Side-chain swaps in a nanobody modelled against L-rhamnose mutarotase

The target is a bacterial L-rhamnose mutarotase, an enzyme that interconverts the α and β forms of the sugar L-rhamnose. The sequence used may represent one domain of the protein.

Target sequence: MNRRFGQIIRLKPEGADAYIRYHSAVWKDVLDTIKQCHITNYSIYHKDNILFAYFEYAGNDFEGDMDKMAADPETQKWWAVVKPLMEPIETRNANEFWADMEEIFHLD

The binder is a nanobody (VHH), a single antibody domain of 119 residues whose loops CDR1, CDR2 and CDR3 sit on a conserved framework.

Starting sequence: QVQLVESGGGLVQAGGTLKLSCAASGSISSFNILAWYRQAPGKQRELVASIVGDDITYYADSVKGRFTISKDNAENTLYLRMNSLKPEDTAVYYCKAHIFEDGKNYDYWGQGTQVTVSS

The site on the target comprises the loop residues K12, P13, E14, G15 and F97 and two helical stretches, one bearing D17, A18, R21 and Y22, the other A80, V81, K83, P84 and L85. Numbering runs sequentially along each chain and follows no antibody scheme. All structures and binding outcomes here are computational estimates, and none has been measured. Every swap is made in the binder, and each mutant is compared with the reference, the best design up to that point, which is initially the starting sequence.

F100P, in CDR3, is predicted to bind much more weakly. The phenylalanine ring lies against the target's K83, P84 and F97, whereas proline reaches only P84. The binder's H98 picks up a nonpolar contact with P84, but this does not compensate. Proline both covers less surface and restricts the backbone, and either effect could contribute.

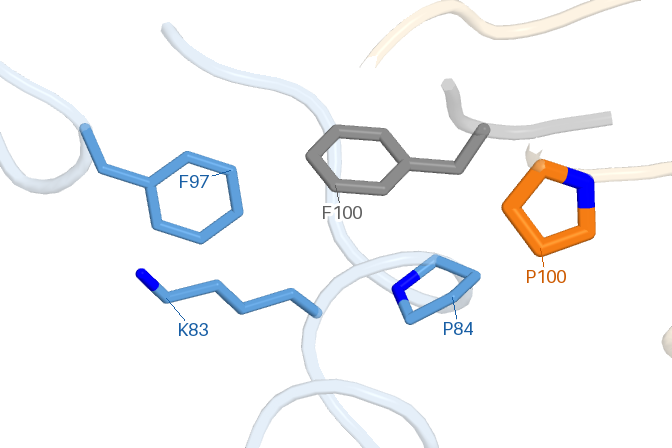
F100P beside target K83, P84 and F97, with the old side chain in gray, the new one in orange and target residues in blue. Throughout, dashed lines are the polar contacts of just the one model drawn; the description keeps to bonds found in a majority of the models.

V52M, in CDR2, leaves predicted affinity about the same. Valine touches the target's A18 and L85, while the longer methionine meets R21, Y22 and A25, with the nanobody in a different pose. The similar outcome therefore compares two arrangements and does not show that methionine fits the original one. V52 is retained.

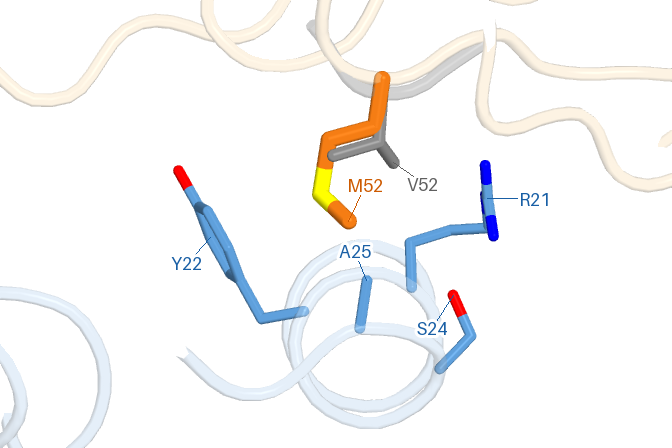
V52M with target R21, Y22, S24 and A25, the old binder laid onto the new pose.

With S50A, also in CDR2, the modelled interface deteriorates. Serine touches the target's E14 and hydrogen-bonds to its backbone. Alanine keeps the touch but has no hydroxyl for the bond, and the binder's K96 also loses its close packing against E14. The small polar group probably helps to seat this target loop.

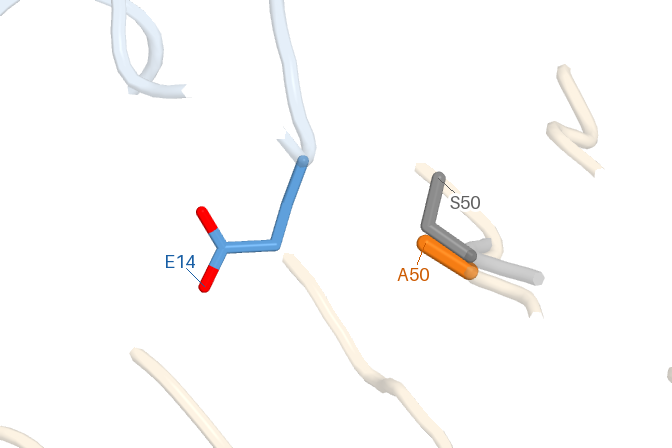
S50A next to target E14.

Predicted affinity falls sharply with I33V in CDR1. Isoleucine spans the target's E14 and L85, and valine, one carbon shorter, retains only E14. Elsewhere, the binder's H98 gains contact with target P84, and its K96 comes near the like-charged target K12. The size of the penalty suggests that reaching the hydrophobic L85 matters, although the charge repulsion may add to it.

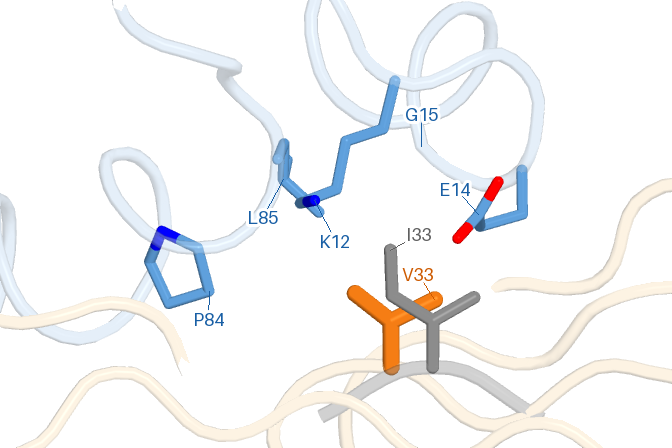
I33V among target K12, E14, G15, P84 and L85.

The CDR2 mutant Y58N is less likely to bind, by the model. Both tyrosine and asparagine rest against the target's D17, and the only contact lost is the packing of binder K96 against target E14. The local contacts do not explain the result well.

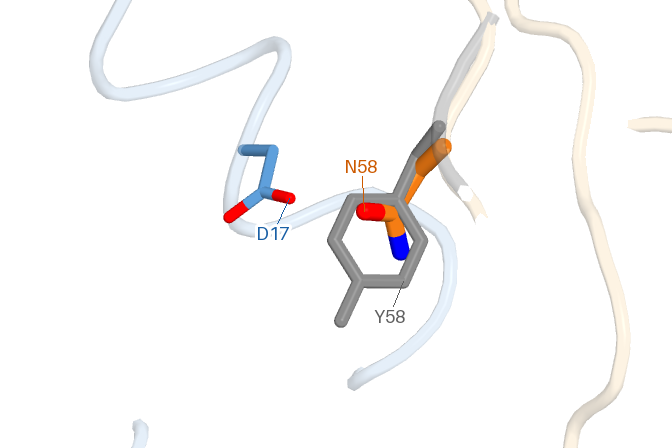
Y58N next to target D17.

F100D is computed to be unfavorable. Like proline, aspartate keeps contact with the target's P84 and gives up K83 and F97, and it forms no salt bridge with K83 in exchange. Binder K96 again loses its packing against target E14. Two very different replacements thus shed the same contacts, which suggests that this patch suits a broad nonpolar ring.

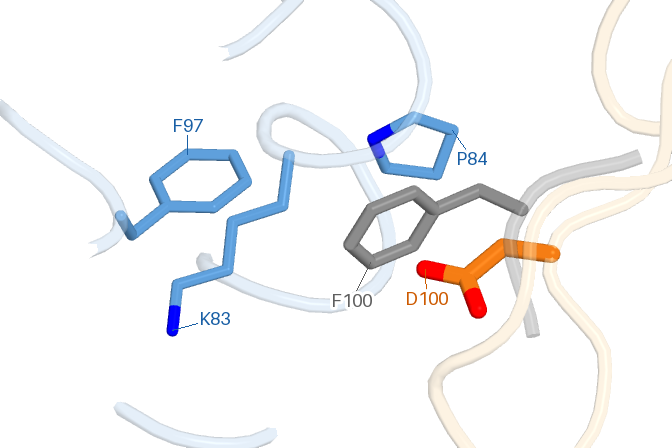
F100D with target K83, P84 and F97.

H98V, in CDR3, is predicted to bind more tightly. Histidine touches the target's K12 and hydrogen-bonds to the backbone of P84, while valine keeps only the K12 contact. The binder's A35 and Y37 now press against target E14, although F100 loses target F97 and K96 approaches the like charge of target K12. A compact side chain may let the nanobody settle more closely around E14, outweighing the lost bond. This mutant becomes the reference.

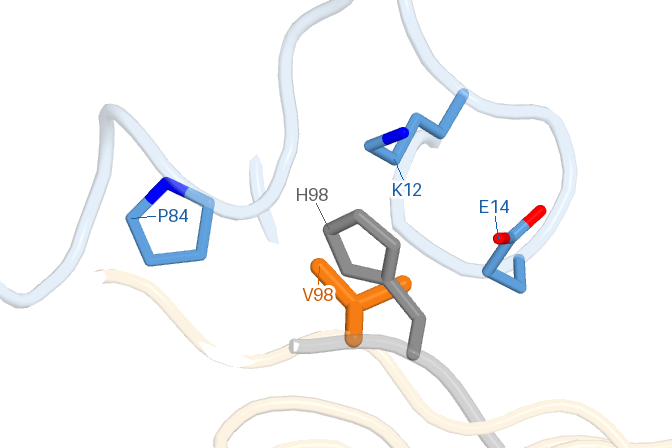
H98V with target K12, E14 and P84.

The combination I56V+Y58R+F100G lowers predicted affinity. In CDR2, V56 keeps the contacts of isoleucine with target A18 and Y22 and adds R21, while R58 adds a salt bridge to D17 and a hydrogen bond to the backbone of P13. In CDR3, glycine only grazes target P84, where phenylalanine covers A80, K83 and P84. Binder N32 gains a hydrogen bond to the target's A80 backbone, but binder A35 and N105 lose target E14 and K12, respectively. Removal of the ring is a plausible cause, given the earlier single swaps, but the three effects cannot be separated.

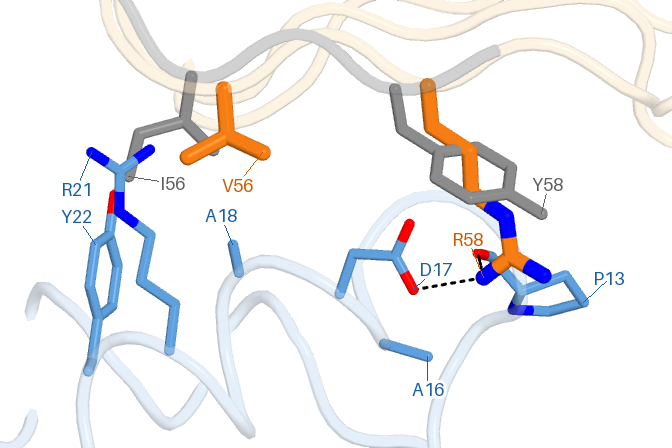
I56V+Y58R with target P13, A16, D17, A18, R21 and Y22.

T57K, in CDR2, makes little difference to predicted binding. In this reference the threonine only brushes the target's D17 and R21, and lysine brushes R21 alone. A side chain so little engaged can apparently change length and charge at small cost. The swap is not kept.

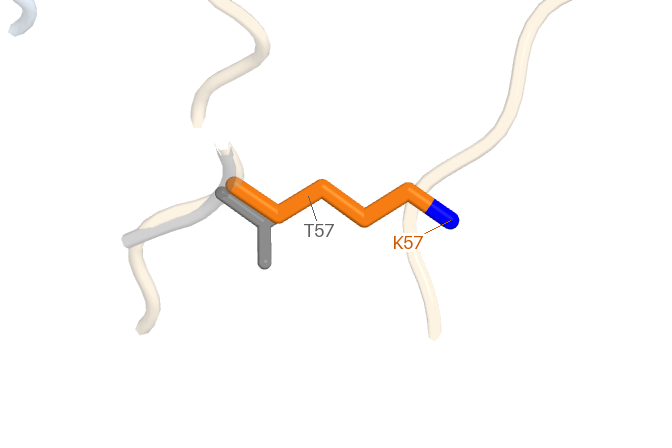
T57K, with no target residue close enough to be drawn.

The CDR1 mutant N32Y is predicted to bind more weakly. Asparagine touches the target's P84, whereas tyrosine lies against V81, P84 and L85 and hydrogen-bonds to the backbone of V81. These added contacts do not account for the decline, and they show that a residue can touch more of the target without improving the prediction.

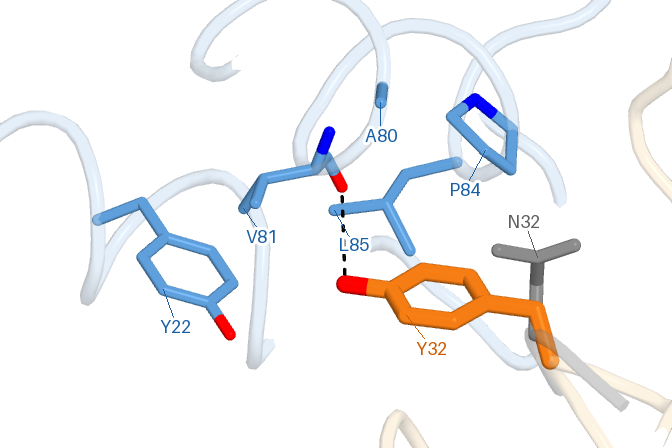
N32Y with target Y22, A80, V81, P84 and L85.

The modelled interface also deteriorates with N105Q in CDR3. In the reference, asparagine sits against the target's K12 and P84 and hydrogen-bonds to the backbone of K83 and M86. Glutamine keeps the backbone bonds and gains a hydrogen bond to K12, but gives up the packing. Binder A35 also loses target E14, and F100 loses target A80. The extra methylene may hold neighboring parts of the binder slightly away from the surface.

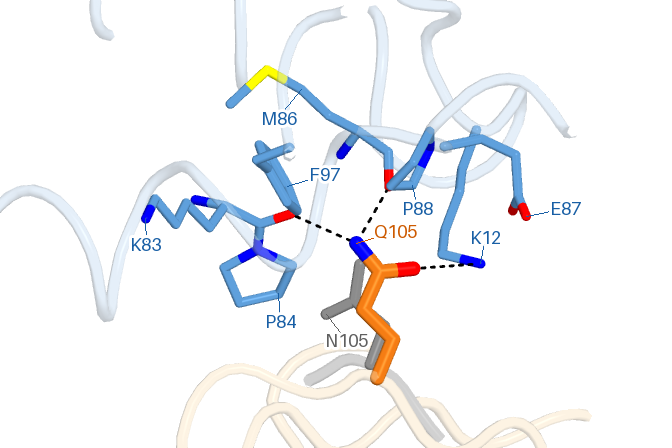
N105Q with target K12, K83, P84, M86, E87, P88 and F97.

Y58S is computed to be roughly neutral. Serine stays in contact with the target's D17 and adds a hydrogen bond to it, which may offset the loss of the ring. Asparagine makes no such bond and fares less well, consistent with that reading. The reference keeps Y58.

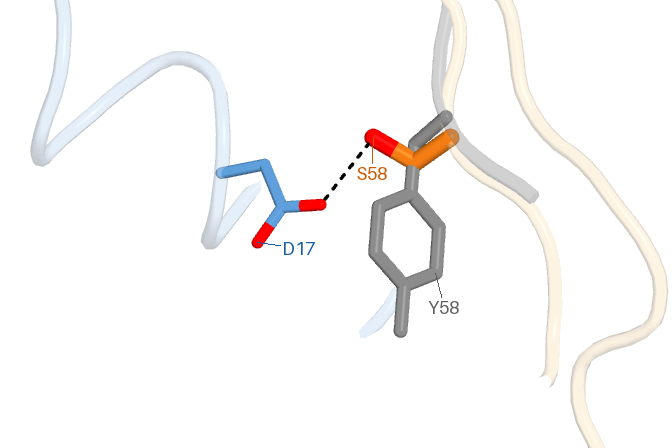
Y58S next to target D17.

Predicted affinity rises with N105S. Serine gives up the packing of asparagine and its bonds to the target's K83 and M86 backbone, and hydrogen-bonds to K12 instead. Binder F100 trades target A80 for F97, and K96 is no longer close to the like-charged target K12. Since glutamine also bonds to K12, that bond alone cannot explain the gain. The order of serine, then asparagine, then glutamine suggests that a short side chain fits best. H98V+N105S is now the reference.

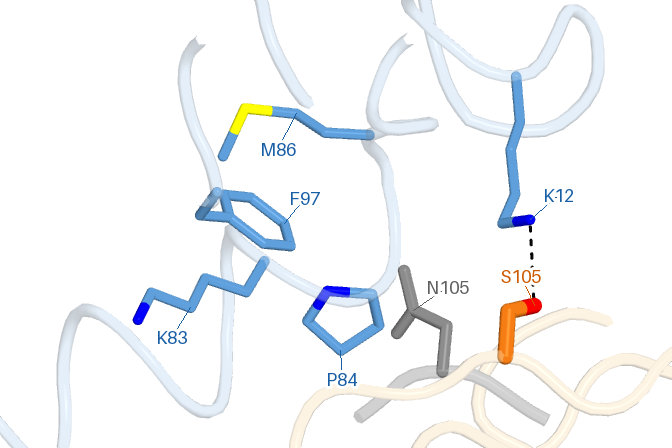
N105S with target K12, K83, P84, M86 and F97.

A35G+K96N+D107Y is far less likely to bind, by the model, and yields no reliable placement on the target. In the reference, A35 of CDR1 lightly touches target E14, and K96 of CDR3 lies against E14 and forms a salt bridge with it. D107, also in CDR3, pairs with target K12 while sitting near the like-charged E87. The swaps remove the binder's charge from both salt bridges, a plausible cause, though no single swap can be blamed.

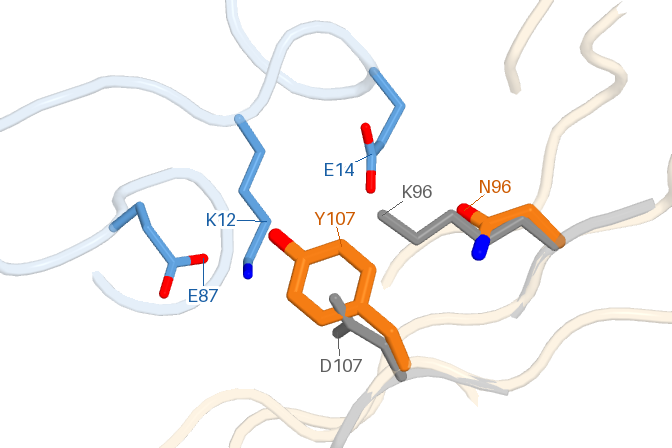
K96N+D107Y with target K12, E14 and E87, the mutant laid onto the earlier design's pose.

Y58S, made this time on the H98V+N105S reference, leaves predicted affinity essentially unchanged. Serine again touches target D17, as tyrosine does, and adds a hydrogen bond. Binder Y37 loses its packing against target E14, and D107 loses both its salt bridge to target K12 and its unfavorable proximity to E87. These changes may roughly cancel, and the reference stands.

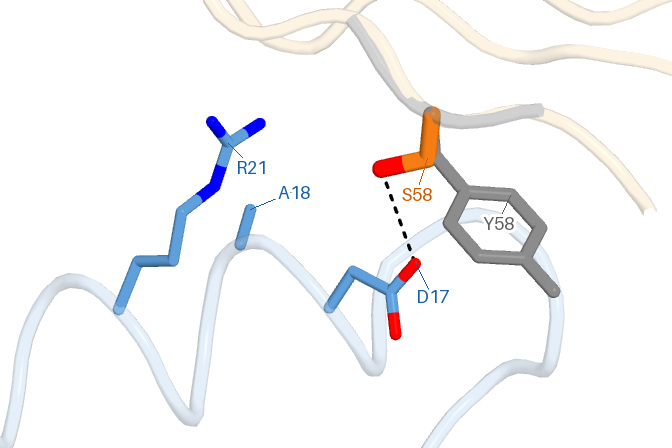
Y58S with target D17, A18 and R21.

I33F+Y58N+F100W is computed to be strongly unfavorable. The model cannot place this mutant with confidence, so its contacts are unknown. The swaps enlarge binder I33, which fits against target E14 and L85, and F100, which fits against K83, P84 and F97, so crowding is possible. Y58N, beside target D17, is also unfavorable alone in the starting design. The result does not establish which swap does the most harm.

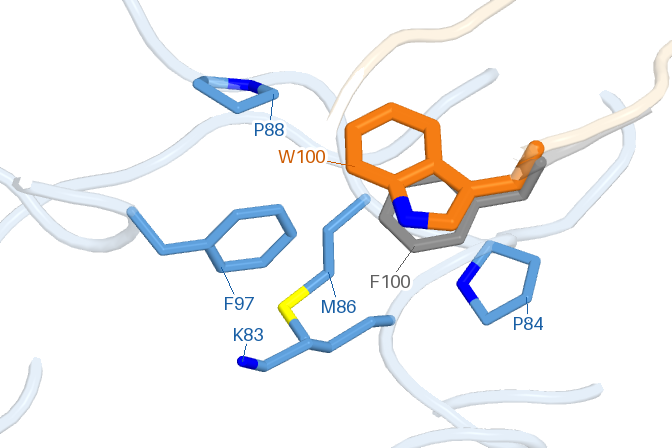
F100W with target K83, P84, M86, P88 and F97, the mutant laid onto the earlier design's pose.

With G53L+Y58S+K104E, the modelled interface improves. In CDR2, G53 has no consistent contact, whereas leucine reaches the hydrophobic target residue V81. S58 again hydrogen-bonds to target D17, and binder D55 gains a hydrogen bond to target Y22. Position 104, in CDR3, makes no consistent contact as either lysine or glutamate. Because Y58S alone is neutral on the same reference, the new leucine contact is an attractive explanation, but the charge reversal or the combination could also contribute. All three swaps are carried into the reference.

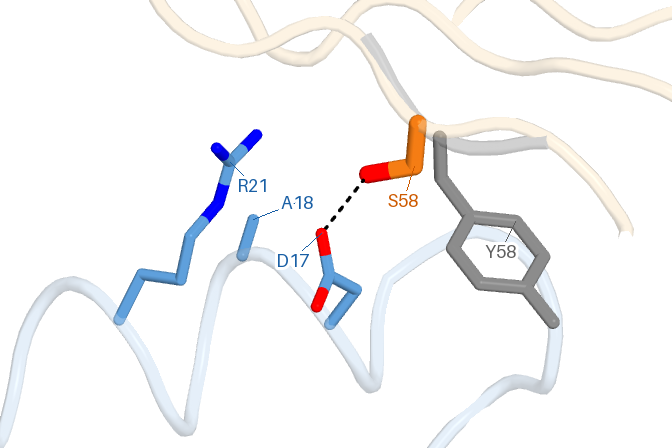
Y58S, as part of the combined mutant, with target D17, A18 and R21.

I33S+S50T+F100I is predicted to bind more weakly. S33 loses the target's L85 and only skims E14. T50 preserves both the contact of serine with E14 and its bond to that residue's backbone, while I100 keeps target P84 but loses K83 and F97. Binder L53 and S105 gain contacts with target Y22 and P84, respectively, but V98 loses its contact with target K12 and S105 its bond to it. The losses at positions 33 and 100 echo the earlier single swaps, though their shares here are unresolved.

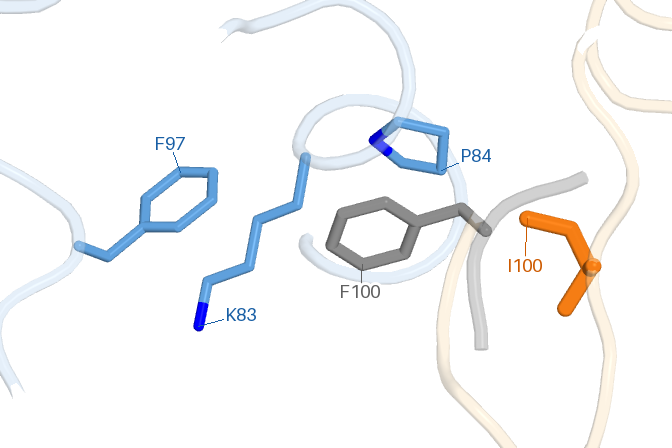
F100I with target K83, P84 and F97.

T57H has no clear effect on predicted affinity. Both threonine and histidine hydrogen-bond to the target's R21 through their own backbone, an interaction that needs no particular side chain. Binder D107 is no longer close to the like-charged target E14, without evident benefit. T57 is retained.

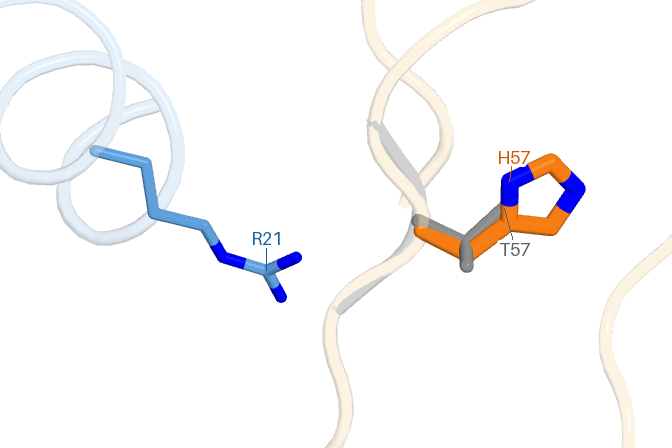
T57H next to target R21.

The best design overall is G53L+Y58S+H98V+K104E+N105S. It is predicted to bind much more tightly than the starting nanobody, and its modelled interface is a confident one.

Final sequence: QVQLVESGGGLVQAGGTLKLSCAASGSISSFNILAWYRQAPGKQRELVASIVLDDITSYADSVKGRFTISKDNAENTLYLRMNSLKPEDTAVYYCKAVIFEDGESYDYWGQGTQVTVSS

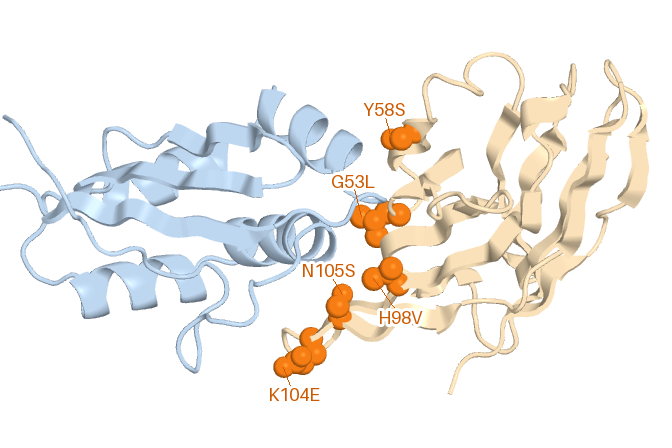
The whole final complex, with the target in pale blue, the binder in pale orange and the side chains that differ from the start as orange spheres.

For this target, the predictions favor a binder that surrounds E14 and covers the neighboring nonpolar surface. Around target E14, binder K96 supplies a positive charge, Y37 a hydrogen bond, L47 a nonpolar contact and S50 a small hydroxyl directed at the backbone. Binder position 33 favors isoleucine, long enough to reach target L85, and position 100 favors phenylalanine against target K83, P84 and F97. Near target K12, compact residues do best, with valine at binder position 98 and serine at 105.

Along the target helices, CDR2 contributes hydrophobic side chains at 52, 53 and 56 and hydrogen bonds from D55 to target Y22 and from S58 to target D17, although the support for L53 comes only from a combined mutant. Binder position 57 tolerates varied side chains, and 58 accepts tyrosine or serine. The predictions argue against shortening I33, replacing the ring of F100, removing the hydroxyl at 50, placing asparagine at 58, adding bulk at 32 or 105, and stripping the charges from 96 and 107 together with the side chain at 35.